Engineer: The target is SsrA-binding protein from Gammaproteobacteria: MSQTKSSTIALNRRARHEFFIEERFEAGLSLLGWEVKSLRAGKCNLTDAYVLLKNNEAWVIGVHIQPLIAASTHVIADPTRTRKLLLRAREIDRLFGEVKQKGHTCIPLAMYWSGGRAKIEIALVKGKQLHDKRDAEKDRDWKREKARVMRNRG

The starting nanobody, numbered sequentially along its chain, is: DVQLVESGGGLVQAGGSLGLSCAASGTISRINAMGWYRQAPGKQREMVATSISGGSINYADSAKGRFTISRDNAKNTVYLQMNSLKPEDTAVYYCNYEEYSRFSPQKDYWGQGTQVTVSS

The two are predicted to dock like this:
């Protein structure tokens, strides 16, 4: 609960278990009307989400926003559509340098309401068990450890 | 490793059209973005069009309304349809794929490039 504003929408509780958090940023994001309604109902999951840096822009991938049943009657709503993050230019430059050149990863930590708008806290992170480039093997081991930890939390 | 191969370049008259394609070989675990970039002699490489997985298609201002990016995810292939070509579009066109793992940095793959020449 390192970044709680007036109202929390979702937390990535597993992030501090999986990563060392190096630096945090607050970003805006562009949302569709149905997404805003879903976030008001707390229908958001950040667990497997991450931030992509491309073409001097930042995007969040894998944020799950579950449509409300009534909202999706006449609209095809993609719960995991990729969403553009709104950051200052110097923040994007810093993220680019850390992610592309220094090998950090960037993930969302929390989503919350601030000033009537949804905000997302993202962080530069390093994996707690990651120090080489055999990603498929490490990712498989991490998934097994994650499942074991989740079973032990009541 | 991933190898990217562009095709479809060539010489075309101003006002004409070309279709570029780029196929990825090898194993790709997750593609976050596919795109086309170009570099004219003496200029920096610039974005032409990108398609971000589960998200937006973005075009350079110079390409909007004339160029269309599309992708075939089953074949790991990205296309660029270029219409109403101008001499200013003359460049080497490169495809770019971005792969990532949650625990490692984003990795860009670049093709060798294909020459597009637009004569007046």
């Amino acid at each position: 609960m390192s970044q709680t504003k007036s109202s929390t929408i979702a937390l990535n509780r597993r992030a501090r278990h999986e990563f060392f958090i190096e630096e945090r940023f607050e970003a805006g994001l562009s949302l569709l009307g149905w997404e805003v309604k879903s976030l008001r109902a707390g229908k958001c999951n950040l667990t497997d989400a991450y931030v992509l840096l491309k073409n001097n822009e930042a995007w969040v991938i894998g944020v799950h926003i579950q449509p409300l049943i009534a909202a999706s009657t006449h609209v095809i709503a993609d719960p995991t559509r990729t969403r553009k993050l709104l950051l200052r230019a110097r923040e994007i430059d810093r993220l680019f340098g850390e992610v592309k050149q220094k090998g950090h990863t960037c993930i969302p930590l929390a989503m919350y309401w601030s000033g009537g708008r949804a905000k997302i806290e993202i962080a530069l992170v390093k994996g707690k068990q990651l120090h080489d480039k055999r990603d498929a093997e490490k990712d498989r081991d991490w998934k097994r450890e994650k499942a074991r930890v989740m079973r032990n939390r009541g | 490793d991933v190898q990217l191969v562009e095709s479809g370049g060539g010489l075309v008259q101003a006002g004409g059209s070309l279709g570029l394609s780029c196929a990825a070989s090898g194993t790709i675990s997750r593609i976050n973005a596919m795109g086309w970039y170009r570099q004219a002699p003496g200029k920096q490489r610039e974005m032409v069009a990108t398609s971000i997985s589960g998200g937006s298609i973005n075009y350079a201002d110079s390409a909007k309304g004339r160029f269309t990016i599309s992708r075939d995810n089953a074949k790991n292939t990205v296309y660029l349809q270029m219409n109403s070509l101008k001499p200013e579009d003359t460049a080497v066109y490169y495809c770019n794929y971005e792969e990532y793992s949650r625990f490692s940095p984003q990795k860009d793959y670049w093709g060798q490039g294909t020459q597009v020449t637009v004569s007046s």

Where does it sit?

Analyst: It covers the target's strand from Tyr50 to Lys54, with nearby Trp59, Ile61, Thr82 and Lys100. Every structure and binding verdict here is a prediction from modelling, not a measurement.

Engineer: After E98D, F103Y and K107R in CDR3, does binding go down?

Analyst: No, predicted binding goes up. Asp98 keeps a salt bridge to target Lys54 but loses the one to Lys100. Position 103 trades target Phe19 and Asp139 for Lys138, and 107 still has no steady partner. These contacts don't explain the gain, but all three changes carry forward.

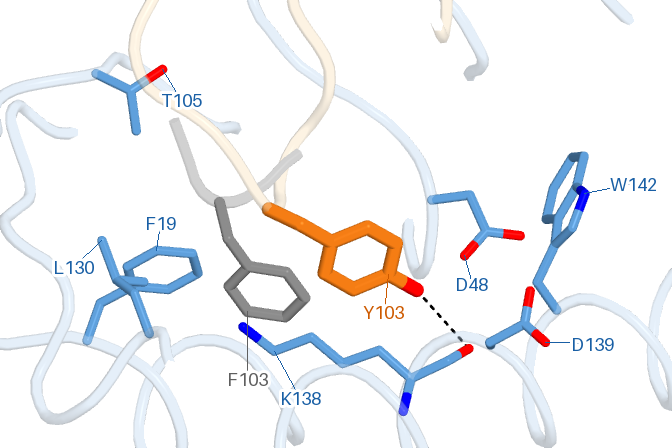
F103Y near target Phe19, Lys138 and Asp139, with the old side chain gray, the new one orange and target residues blue. Only one of the repeated predictions is pictured each time, with dashes for its possible hydrogen bonds; only those that persist from model to model count as bonds in the text.

Engineer: Rate T50S, I52D and G55L in CDR2: helps, hurts or neutral?

Analyst: Hurts badly in the prediction, leaving no reliable pose. Thr50 had hydrogen-bonded to target Asn55, and Ile52 had rested against target Leu52, Trp59 and Thr82. A charge probably suits that greasy patch poorly, though the other changes may contribute.

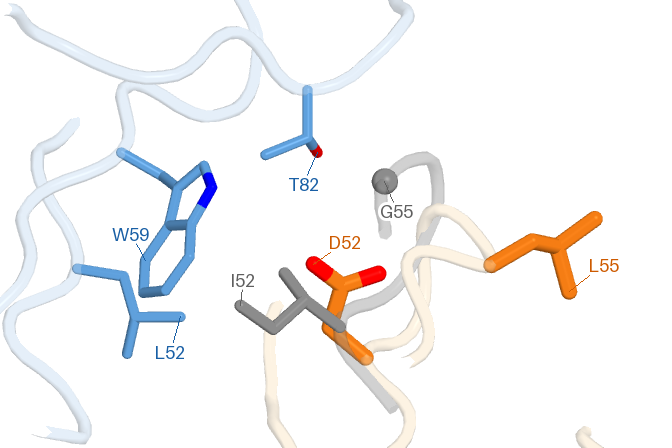
I52D and G55L laid onto the earlier pose, near target Leu52, Trp59 and Thr82.

Engineer: Do Y103L and S104A in CDR3 undermine what the running best does well?

Analyst: No, the mutant is predicted to keep pace. Leu103 meets target Phe19 instead of Lys138, and Ala104 gains a backbone hydrogen bond to target Thr105. This loop tip seems tolerant, but the running best stays.

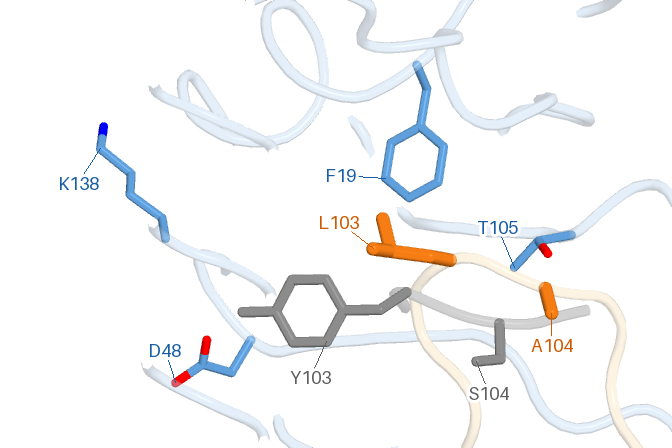
Y103L and S104A near target Phe19, Thr105 and Lys138.

Engineer: Is the mutant with N32K in CDR1 and G54S in CDR2 predicted to bind more strongly?

Analyst: No, it is predicted to bind more weakly. Lys32 keeps the hydrogen bond to target Tyr50 but leaves Ile61. Ser54 grazes target Asp78 and Thr80 instead of Arg81 and Thr82. Binder Thr50 and Ser53 lose their hydrogen bonds, suggesting a displaced CDR2.

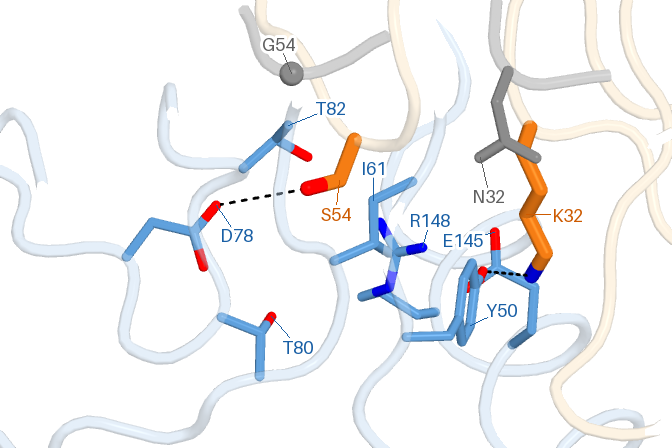
N32K and G54S near target Tyr50, Ile61, Thr80 and Thr82.

Engineer: Are R30K in CDR1 and I52L in CDR2 likely to strengthen binding?

Analyst: No, the prediction is about neutral. Lys30 only brushes target Tyr50. The binder's new leucine loses target Leu52 and Thr82 but keeps Trp59, which may suffice. Neither change is kept.

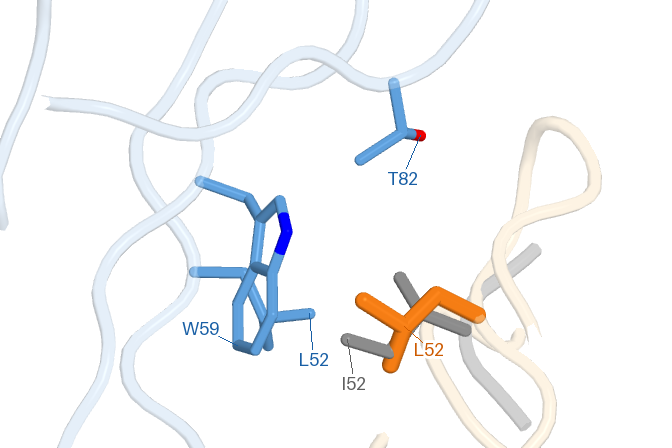
I52L beside target Leu52, Trp59 and Thr82.

Engineer: Is G54L, with R102E and Y103I in CDR3, an upgrade?

Analyst: No, it's a steep predicted downgrade, without a dependable pose. Arg102 had a salt bridge to target Glu18 and lay against Asp48, so glutamate may be repelled. Leucine could also crowd the binder's CDR2 turn.

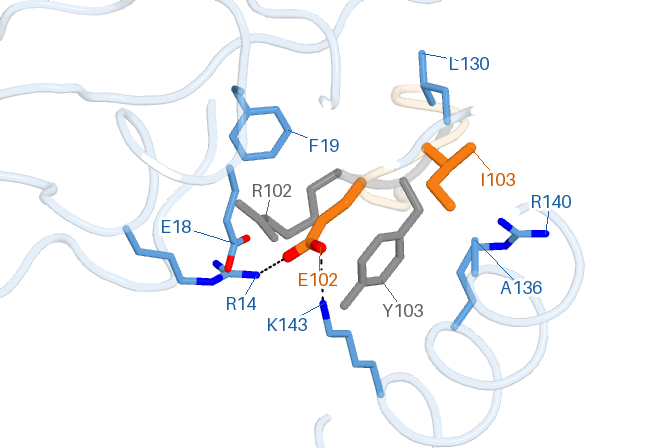
R102E and Y103I near target Arg14, Glu18 and Phe19.

Engineer: After S104N and P105R in CDR3, does binding drop?

Analyst: No, it is predicted to rise. Pro105 simply rested on target Gly103; arginine adds hydrogen bonds to that backbone and to target Thr105, and reaches Ala136. Asn104 also bonds to target Thr105 through backbone. The pose shifts and Arg102 loses target Glu18, but the new bonds plausibly compensate. This becomes the running best.

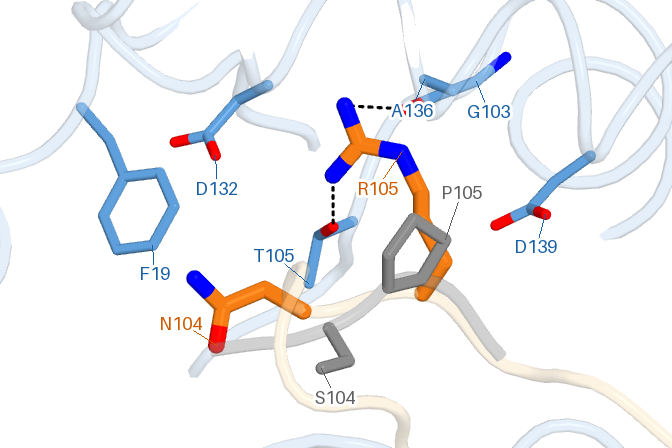
P105R and S104N near target Gly103, Thr105 and Ala136, with the old binder laid onto the new pose.

Engineer: How do R30V and G54S rate?

Analyst: They hurt predicted binding greatly, and the nanobody docks differently. Val30 loses arginine's contact with target Tyr50. Ser54 hydrogen-bonds to target Thr82, but glycine's backbone-to-backbone bond there is gone.

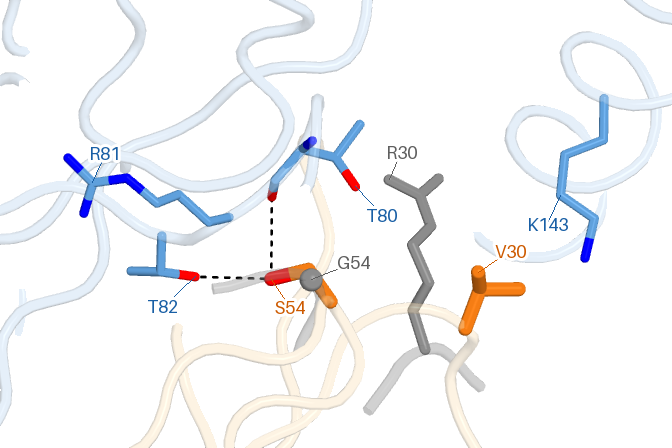
G54S and R30V with target Thr80, Arg81 and Thr82, the old binder laid onto the new pose.

Engineer: Do G54A and Y103F undermine the running best?

Analyst: Yes, severely, according to the model, and the pose differs. Ala54 merely grazes target Ile61 and Thr82, while position 103 moves from target Asp135 to Glu18, Phe19 and Asp139. Even a methyl group may disturb glycine's backbone pairing, though this mutant doesn't isolate it.

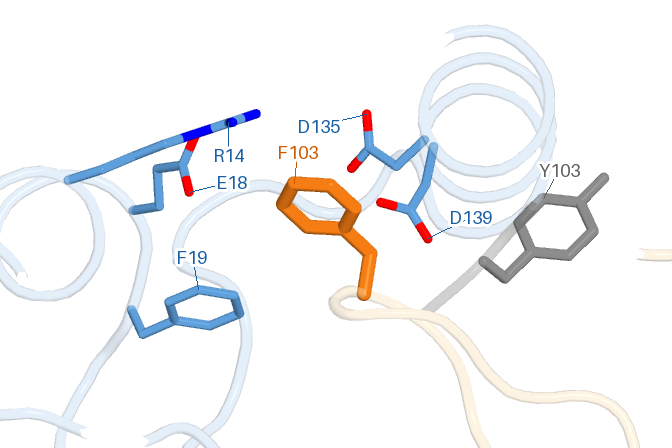
Y103F near target Glu18, Phe19 and Asp139, with the old binder laid onto the new pose.

Engineer: Is the mutant with N32R in CDR1 and Y100F in CDR3 predicted to bind more strongly?

Analyst: Yes, it is. Arg32 keeps the hydrogen bond to target Tyr50 and contact with Ile61. Phe100 extends from target Tyr50 to Val51 and Leu52, perhaps settling better without a hydroxyl. The pose shifts, bringing Asn104 against target Tyr50 too. Both changes join the running best.

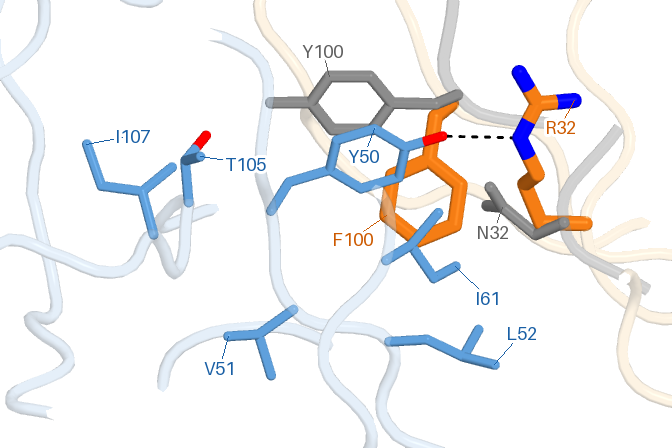
N32R and Y100F near target Tyr50, Val51, Leu52 and Ile61.

Engineer: Are F100M, Y103F and R107E likely to strengthen binding?

Analyst: No, they are expected to weaken it sharply. Met100 retains only target Tyr50, and neither Phe103 nor Glu107 finds a steady partner. As the pose shifts, Asp98 loses a salt bridge to target Lys100, which it makes in the running best.

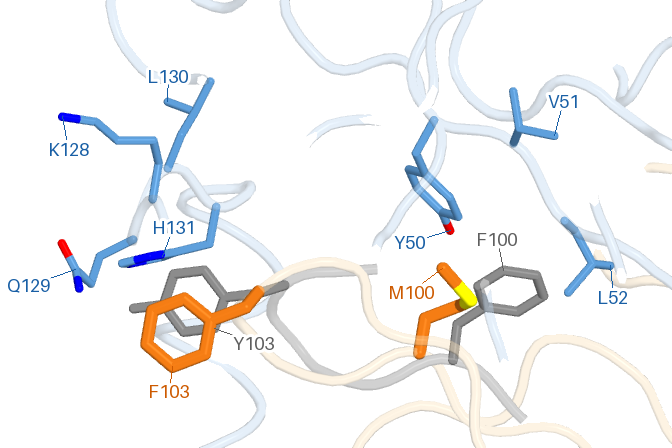
Y103F and F100M, with target Tyr50, Val51, Leu52 and Leu130.

Engineer: Are G54N and G55K an upgrade?

Analyst: No, they're a large predicted downgrade. Neither new residue holds the target, and the backbone bond to its Thr82 disappears. The binder shifts, separating Asp98 from target Lys100 and Phe100 from target Val51. The turn may need glycine's flexibility.

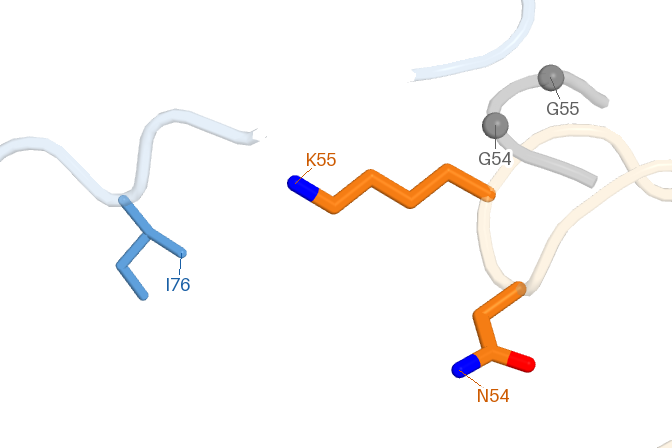
G54N and G55K near target Ile76, with the old binder laid onto the new pose.

Engineer: After I52L and G55E, does binding go down?

Analyst: Yes, predicted binding falls a long way. The leucine keeps isoleucine's partners, but Glu55 has none, and the shifted pose breaks Gly54's bond to target Thr82. Since I52L was tolerated earlier, G55E is the likelier cause.

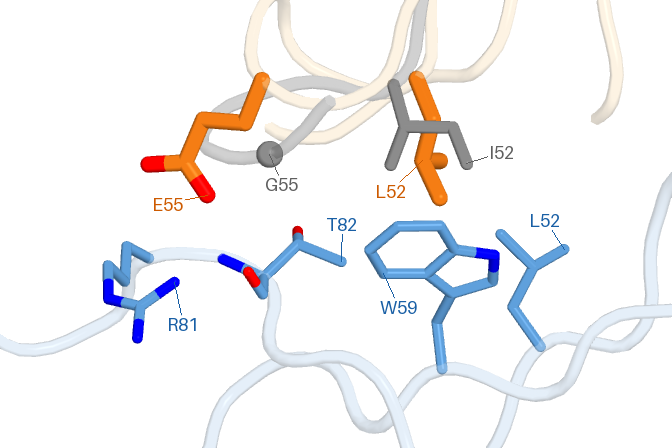
I52L and G55E near target Leu52, Trp59 and Thr82.

Engineer: What is the rating for S53Y and R107G?

Analyst: They hurt heavily in the model, with no trustworthy pose. Ser53 had a backbone hydrogen bond to target Thr82, which a bulky ring might disrupt. Arg107 had no steady contact, though glycine could loosen CDR3.

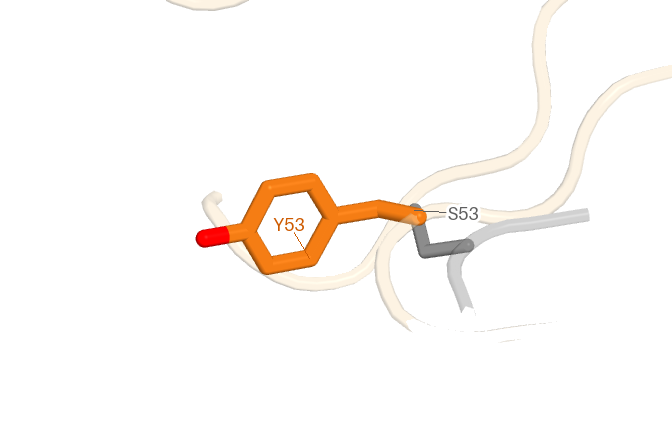
S53Y, with no target residue close enough to be drawn.

Engineer: Do F100M and R107Y undermine the running best?

Analyst: Yes, predicted binding weakens. Tyr107 gains contact with target Arg134, but Met100 again loses target Val51 and Leu52. A flat ring seems to cover that strand better than a flexible chain.

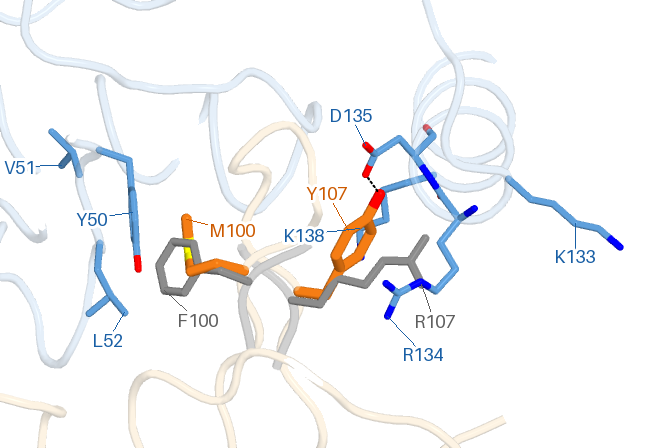
F100M and R107Y, with target Tyr50, Val51, Leu52 and Arg134.

Engineer: Is the R32I and D98A mutant predicted to bind more strongly?

Analyst: No, its predicted binding is far weaker, and the pose shifts. Ile32 still touches target Tyr50 but cannot hydrogen-bond to it. Ala98 forfeits the salt bridges to target Lys54 and Lys100. Binder Asp108 picks up Lys54, apparently without making up the loss.

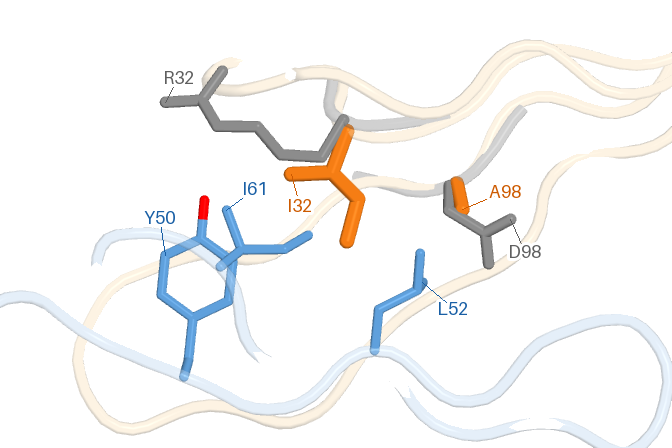
R32I and D98A, with target Tyr50, Leu52 and Ile61, the old binder laid onto the new pose.

Engineer: Are I52V, D98S and N104A likely to strengthen binding?

Analyst: No, they are predicted to weaken it greatly. Val52 leaves the target's Trp59 patch for Ile61, and uncharged Ser98 loses both salt bridges. Ala104 stays against target Tyr50, but the shift pulls Arg32 away from it.

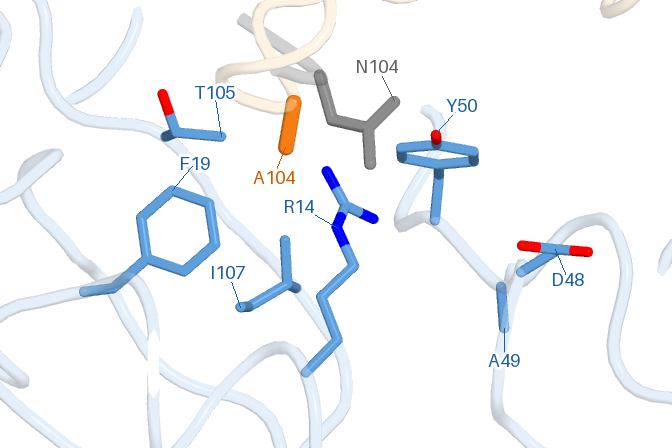
N104A near target Asp48, Tyr50 and Thr105.

Engineer: Which design comes out on top?

Analyst: The one carrying N32R, E98D, Y100F, F103Y, S104N, P105R and K107R, with a confidently modelled interface and far better predicted binding than the start: DVQLVESGGGLVQAGGSLGLSCAASGTISRIRAMGWYRQAPGKQREMVATSISGGSINYADSAKGRFTISRDNAKNTVYLQMNSLKPEDTAVYYCNYDEFSRYNRQRDYWGQGTQVTVSS

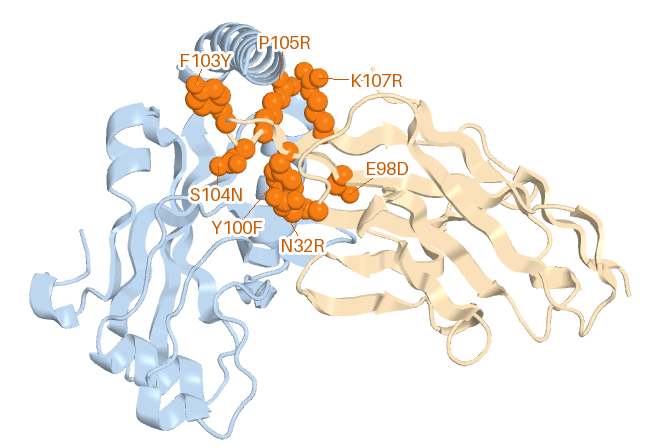
The final complex, target pale blue and binder pale orange, with side chains that differ from the start as orange spheres.

Engineer: So what does this target want?

Analyst: The predictions favor covering its Tyr50, Val51 and Leu52 with an aromatic ring at binder position 100, beside a hydrogen-bond donor such as Arg32. They favor an acid at binder 98, facing target Lys54 and Lys100, and isoleucine or leucine at binder 52, against target Trp59. Binder Tyr37, Asn96 and Gln106 supply hydrogen bonds along target Leu53 to Asn55, and Asn104 with Arg105 suits the CDR3 tip.

They also favor keeping binder Ser53, Gly54 and Gly55, the turn that pairs with target Thr82, and avoiding bulk or charge there, a neutral residue at 98, or methionine at 100. Because every mutant combines changes, these single-position preferences remain inferences.